Student: The target is a PIN domain-containing protein from Bacteroidales: MKHYFVDTNVVIDMLADREGYADAACELFDAAGRGEVHLSICALSYSTIYYILRKYAGKENAISSLRDLTDYVSILPVDAEVIRKALYSEFSDYEDAIQHYAALQDASVEGIITRNIKDYEAVI

The starting design is an 86-residue minibinder: DEQKFYDLVDKAAKFLKENPNASKEELKALAKEVNKEFAEIVKEYPKKALEFALDFMSDLASKGKRPIIALGEGGVPQFAFARNKQ

In silico complex, binder last:
Amino acid sequence: MKHYFVDTNVVIDMLADREGYADAACELFDAAGRGEVHLSICALSYSTIYYILRKYAGKENAISSLRDLTDYVSILPVDAEVIRKALYSEFSDYEDAIQHYAALQDASVEGIITRNIKDYEAVI
Amino acid sequence: DEQKFYDLVDKAAKFLKENPNASKEELKALAKEVNKEFAEIVKEYPKKALEFALDFMSDLASKGKRPIIALGEGGVPQFAFARNKQ
């Protein structure tokens, strides 16, 4: 089974039903639910998603959504090495750098799925 | 016609294998060509866009590259190729 890393924005597109983006994101997570693909997200993404969803849907709904998400993705750790590499990277967004290095640290991750290619300009 | 898809995967994979030190400009040119051709294939098979994109990623990964895709607005994925910098 192939393993892909999914950035935070793709997860939010599904969870918040963002017009124009949600359909493809939902199709991806449906495939993961059917066991056709293994998806992972950065541990930091859970904090970011909670913060965003809490503001728009309240704490209970945010936690419920994050619990449901654990059925579709595995969680990649963020350790000191990931943090250090991100701090010295050329990424314009520090959280994007953290996600990149968390994904890179896992040799089984075969590719990155994002909403926006430009977020990865530093490594393209 | 799914053969266009497999031909596109083979072309991209061959380039990446033969040019392990490809410049940023060369990788961007490859991505632009891949994205143009992939969009045409998706027009013929719109319900298979994600399936084709994941198959593309899987094939390139087996050849030692870690591709990046964007789930584009309207369901047409876009590809880029990382330079493998640490």

Where do they meet?

Tutor: Binder residues 67 to 71 run alongside the target's Ile112 to Thr114 strand, pairing backbone to backbone. The binder's third helix covers target Tyr4, Leu28 and Ile113. All structures and binding outcomes here are computed predictions, not measurements.

Student: Taking the best design so far as the parent, how do Pro67Ala and Phe79Asp affect affinity?

Tutor: Predicted affinity decreases. Pro67 pairs with target Ile112, while Phe79 only grazes target Ile117. The variant cannot be placed reliably, so neither replacement can be singled out.

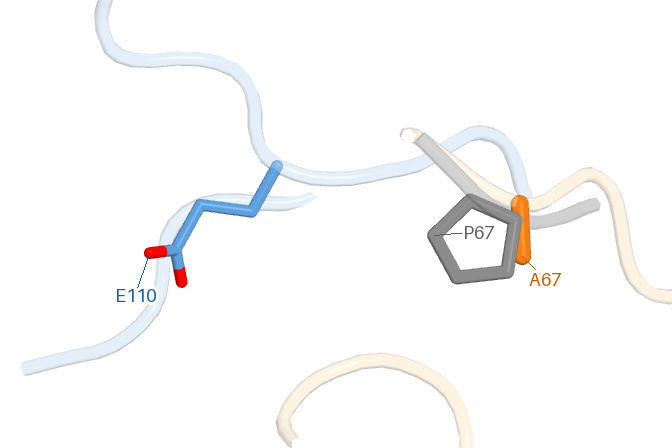
Pro67Ala near target Glu110, with the old side chain gray, the new one orange and the target's residues blue. Only one of the repeated predictions is pictured each time, with dashes for its possible hydrogen bonds; some don't hold up in repeat predictions, and the text doesn't count them.

Student: Does Leu54Trp hurt binding?

Tutor: Yes, it hurts predicted binding. In the third helix, Leu54 rests against target Tyr4 and Leu28. Tryptophan leaves the docking uncertain, perhaps because its rings are too bulky.

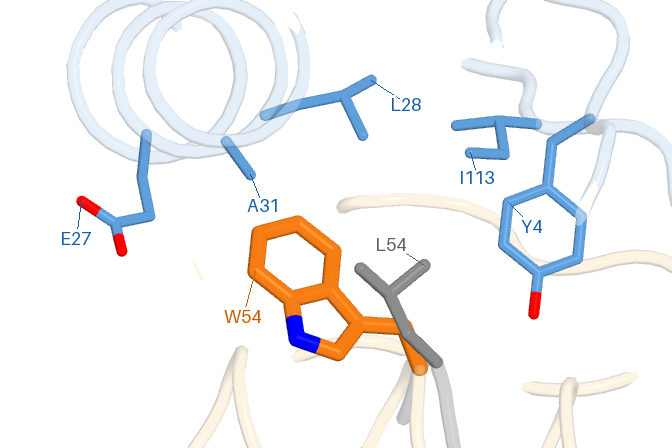
Leu54Trp beside target Tyr4, Leu28 and Ile113.

Student: I'm considering ordering Ile68Val. Does it bind better or worse than the parent?

Tutor: Neither, it's predicted to be about the same, so the parent stays. This strand position keeps target Ile112 and Tyr120 but loses Ile117. A smaller branched side chain apparently suffices.

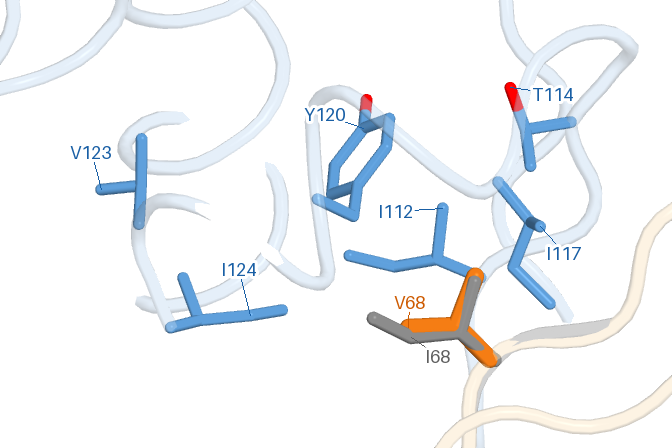
Ile68Val among target Ile112, Ile117 and Tyr120.

Student: Evaluate Leu50Tyr with Arg83Leu.

Tutor: Predicted affinity falls sharply. Leu50 meets target Glu27 and Leu28, and Arg83 hydrogen-bonds to the target's C-terminal backbone. No dependable complex emerges; crowding or lost hydrogen bonds could be responsible.

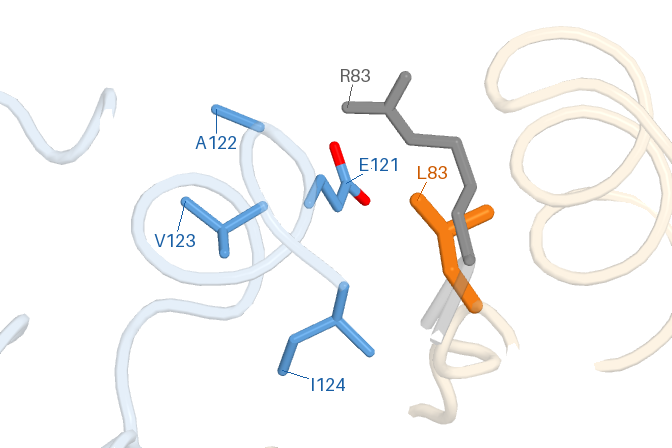
Arg83Leu beside target Ala122, Val123 and Ile124.

Student: Do Leu54Glu and Lys85Arg hurt binding?

Tutor: Yes, predicted binding suffers badly, and the binder's placement becomes unclear. Lys85 has no lasting target contact, so I suspect the charge introduced beside target Tyr4 and Leu28, though it isn't tested alone.

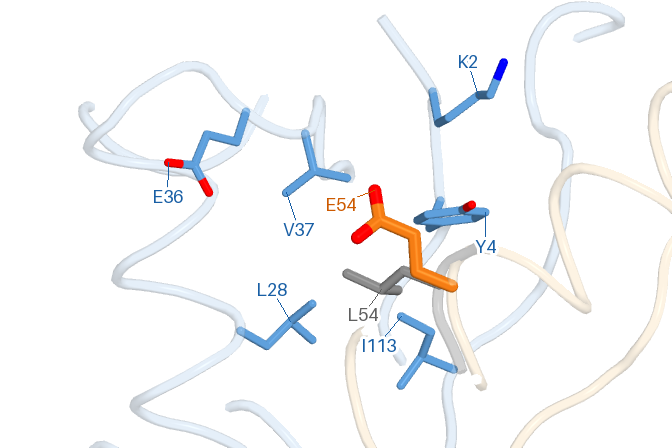
Leu54Glu near target Lys2, Tyr4 and Leu28.

Student: Would Arg66Lys bind better or worse?

Tutor: Better; predicted binding improves, and this becomes the parent. In the loop before the strand, arginine hydrogen-bonds to the target backbone at Ala103, Asp106 and Val109. Lysine bonds to Ala107 and Val109 and lies against Glu110. Its shorter reach may seat the helix better, since binder Ser58 gains hydrogen bonds to target Tyr4 and Glu110, although those also appear with Ile68Val without benefit.

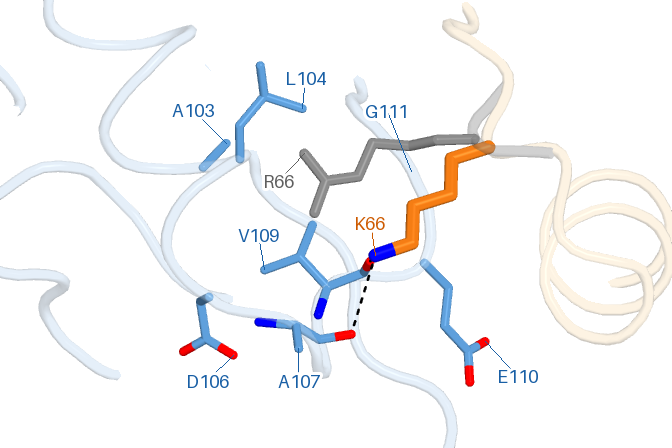
Arg66Lys beside target Ala103, Asp106, Ala107, Val109 and Glu110.

Student: What do Lys66Val and Ala70Leu do to affinity?

Tutor: Predicted affinity drops steeply, with no trustworthy arrangement to inspect. Valine cannot supply lysine's side-chain hydrogen bonds, and leucine may overfill alanine's place against target Thr114, Asn116 and Ile117.

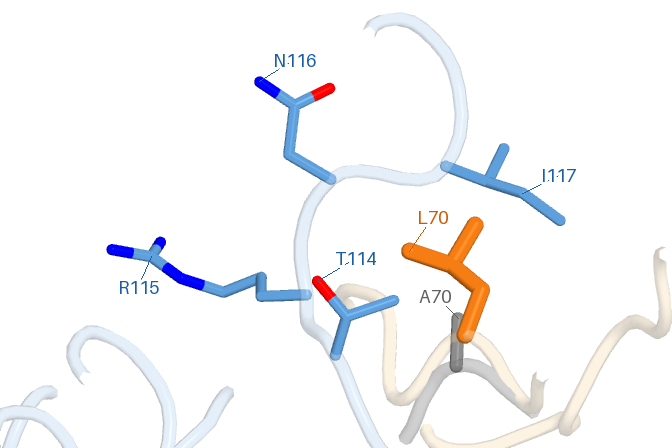
Ala70Leu beside target Thr114, Asn116 and Ile117.

Student: Does Ser58Ile hurt binding?

Tutor: Yes, severely, in the prediction. Serine hydrogen-bonds to target Tyr4 and Glu110, whereas the variant finds no convincing fit. This helix position probably needs something small and polar.

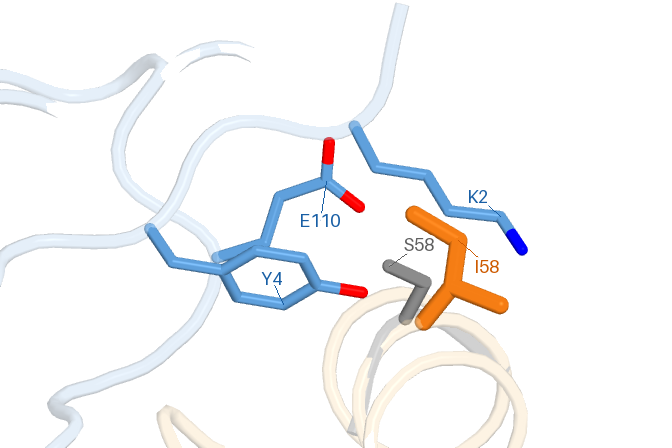
Ser58Ile among target Lys2, Tyr4 and Glu110.

Student: If I order Ala80Glu with Arg83Thr, should I expect better or worse binding?

Tutor: Much worse, as modelled. Glu80 retains alanine's contacts with target Ile117 and Ile124, putting a charge against hydrophobic groups. Thr83 keeps the backbone bond to target Val123 but loses those to Ala122 and Ile124. Either replacement could contribute.

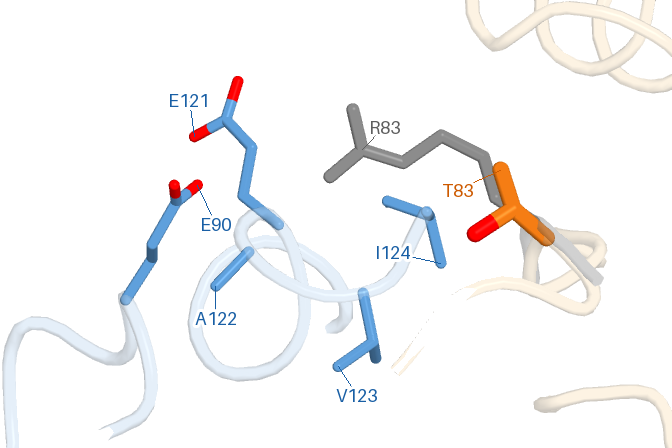
Arg83Thr near target Ala122, Val123 and Ile124.

Student: Evaluate the effect of Lys47Arg.

Tutor: Predicted affinity decreases. This loop lysine just brushes target Glu27, and arginine makes no consistent contact. Binder Lys24 and Lys28 lose their salt bridges to target Glu121, but the local contacts don't explain why.

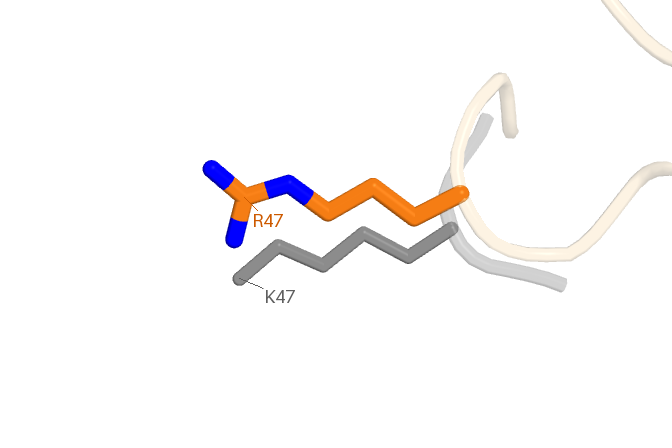
Lys47Arg, with no target residue near enough to show.

Student: Do Ile69Asp and Gln78Lys hurt binding?

Tutor: Yes, predicted binding is far weaker, and the docking is unresolved. Ile69 pairs with target Ile112 and Thr114 and covers Ile113, while Gln78 only skims target Ile117. Burying aspartate in the paired strand is the likelier problem.

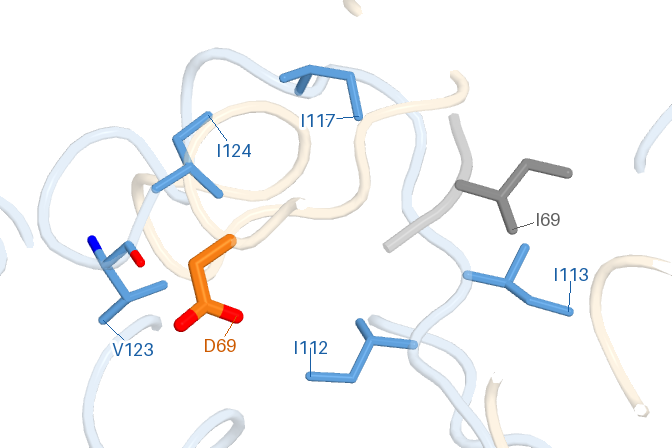
Ile69Asp, overlaid on the parent's pose, near target Ile112 and Ile113.

Student: Is Pro67Val with Ile69Leu better or worse than the parent?

Tutor: Far better; predicted binding improves greatly, and both are carried forward. Their contacts persist: both pair with target Ile112, and Leu69 still pairs with Thr114 and covers Ile113. Elsewhere, binder Ala61 and Ser62 engage target Lys2, while Leu54 leaves target Tyr4 and Lys24 loses its salt bridge. Valine may suit a strand better than proline, and leucine may fit more snugly, but their contributions can't be separated.

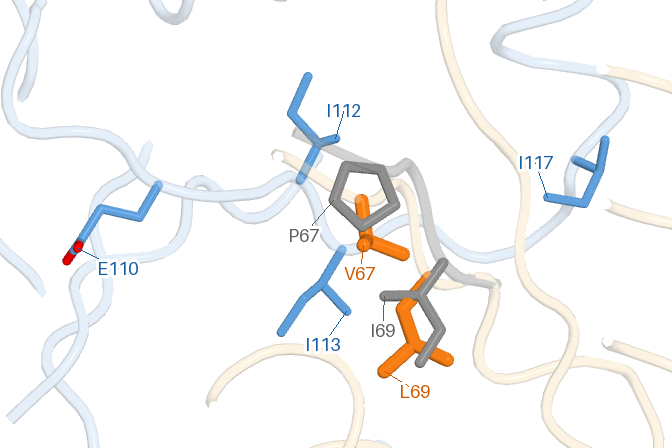
Pro67Val and Ile69Leu beside target Glu110, Ile112, Ile113 and Ile117.

Student: How do Ile68Leu and Ala70Gln affect affinity?

Tutor: Predicted affinity decreases. Both keep their partners; Leu68 adds target Ile124, and Gln70 adds target Arg115 and a hydrogen bond to Ile117's backbone. However, binder Ala61 and Ser62 release target Lys2. Extra local contacts may come at the expense of the overall fit.

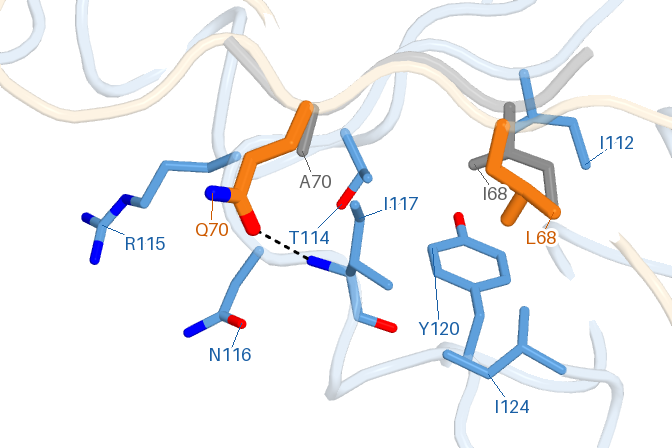
Ile68Leu and Ala70Gln among target Ile112, Arg115, Ile117 and Ile124.

Student: Does Val67Ile hurt binding?

Tutor: Yes, it hurts predicted binding. The backbone bond to target Ile112 survives, but binder Ala61 and Ser62 lose target Lys2, and Lys66 loses target Glu110. The extra carbon may act indirectly by nudging the binder's helix.

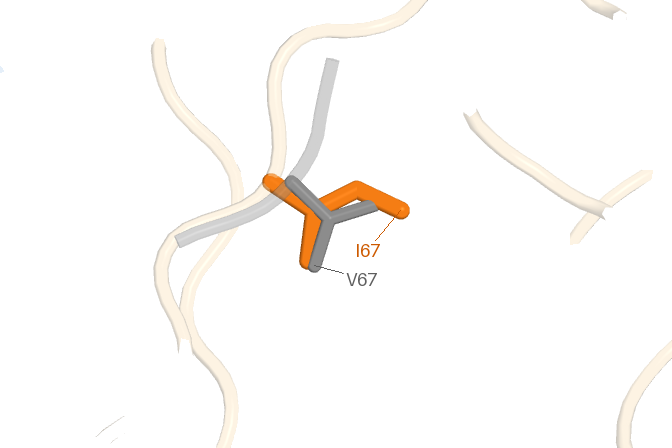
Val67Ile, with no target residue near enough to show.

Student: Would Ile68Met with Phe79Tyr bind better or worse?

Tutor: Far worse; computed binding drops. Met68 keeps target Ile112 but trades Tyr120 for Ile124, while Tyr79, like phenylalanine, hardly reaches target Ile117. Losing the Tyr120 contact may matter, though an effect of Tyr79 isn't excluded.

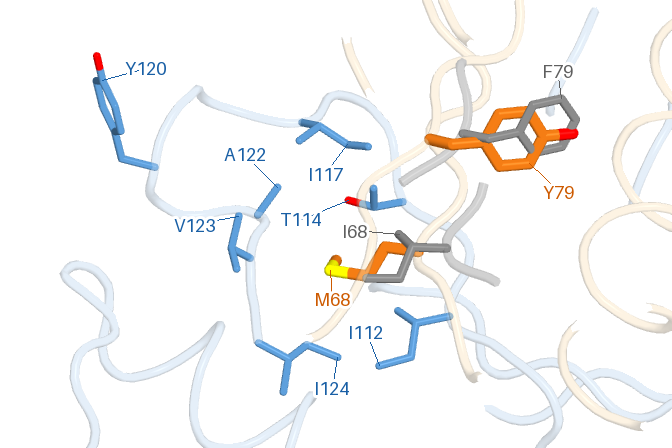
Ile68Met and Phe79Tyr near target Ile112, Ile117, Tyr120 and Ile124.

Student: Evaluate Leu71Val.

Tutor: Predicted affinity decreases greatly. Just past the strand, leucine reaches a hydrophobic pocket of target Val10, Ala24, Ala25 and Ile113. Valine keeps the backbone bond to target Thr114 but loses both alanines, suggesting it is too short.

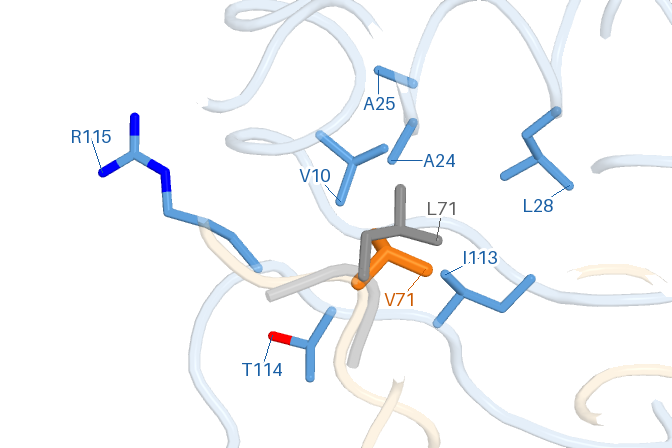
Leu71Val among target Val10, Ala24, Ala25 and Ile113.

Student: Does Gly72Phe hurt binding?

Tutor: Yes, the predicted loss is large. Glycine makes a backbone hydrogen bond with target Arg115. Phenylalanine loses it and makes only glancing contact with target Tyr21, Ala24 and Arg115. The loop probably needs glycine's small size or flexibility.

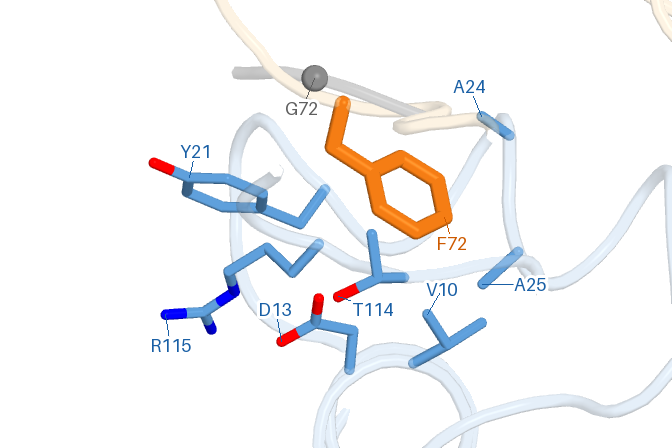
Gly72Phe near target Tyr21, Ala24 and Arg115.

Student: Should I expect better or worse binding from Val67Leu?

Tutor: Worse; predicted binding drops. Pairing with target Ile112 remains. Binder Asp55 gains a salt bridge to target Lys2, but Ala61 and Ser62 let go of it, as in every variant of this parent. That arrangement seems easily disturbed, though its loss can't explain why some drops are larger.

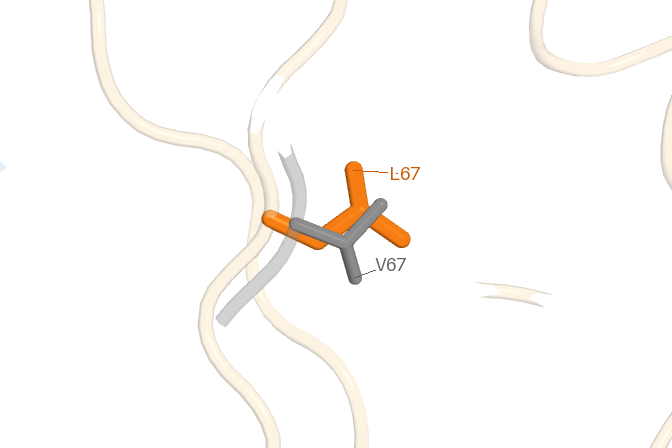
Val67Leu, with no target residue near enough to show.

Student: Which design is best overall?

Tutor: The one carrying Arg66Lys, Pro67Val and Ile69Leu, predicted to bind far better than the start, with a confidently modelled interface: DEQKFYDLVDKAAKFLKENPNASKEELKALAKEVNKEFAEIVKEYPKKALEFALDFMSDLASKGKKVILALGEGGVPQFAFARNKQ

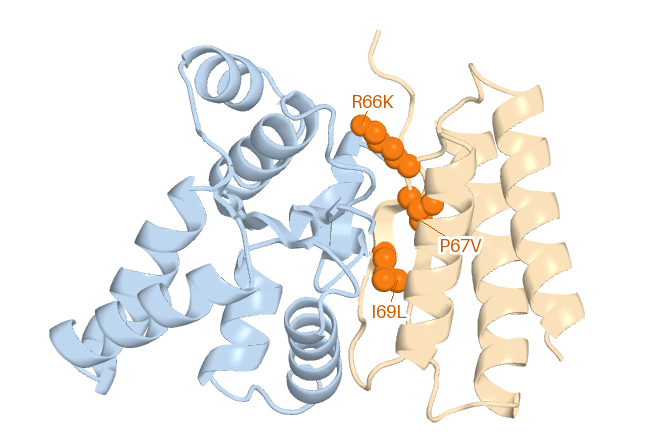
The whole final complex, with the target pale blue, the binder pale orange and side chains differing from the start as orange spheres.

Student: What does this target want from a binder?

Tutor: The predictions favor a strand paired with target Ile112 to Thr114, carrying Val67 together with Leu69, a branched hydrophobic residue at 68 touching target Tyr120, and probably a small one at 70. Around it, they favor Lys66 for bonding to the target backbone, Leu71 to fill the pocket, and Gly72 beside target Arg115. On the binder's helix, they favor Leu50, Leu54 and Met57 over the hydrophobic surface, small polar Ser58 by target Tyr4, and Ala61 and Ser62 against target Lys2.

They argue against bulk at binder positions 54, 58 and 72, enlarging Val67 or shortening Leu71. Acidic residues at 54, 69 and 80 also look unfavorable, though that evidence comes only from paired replacements.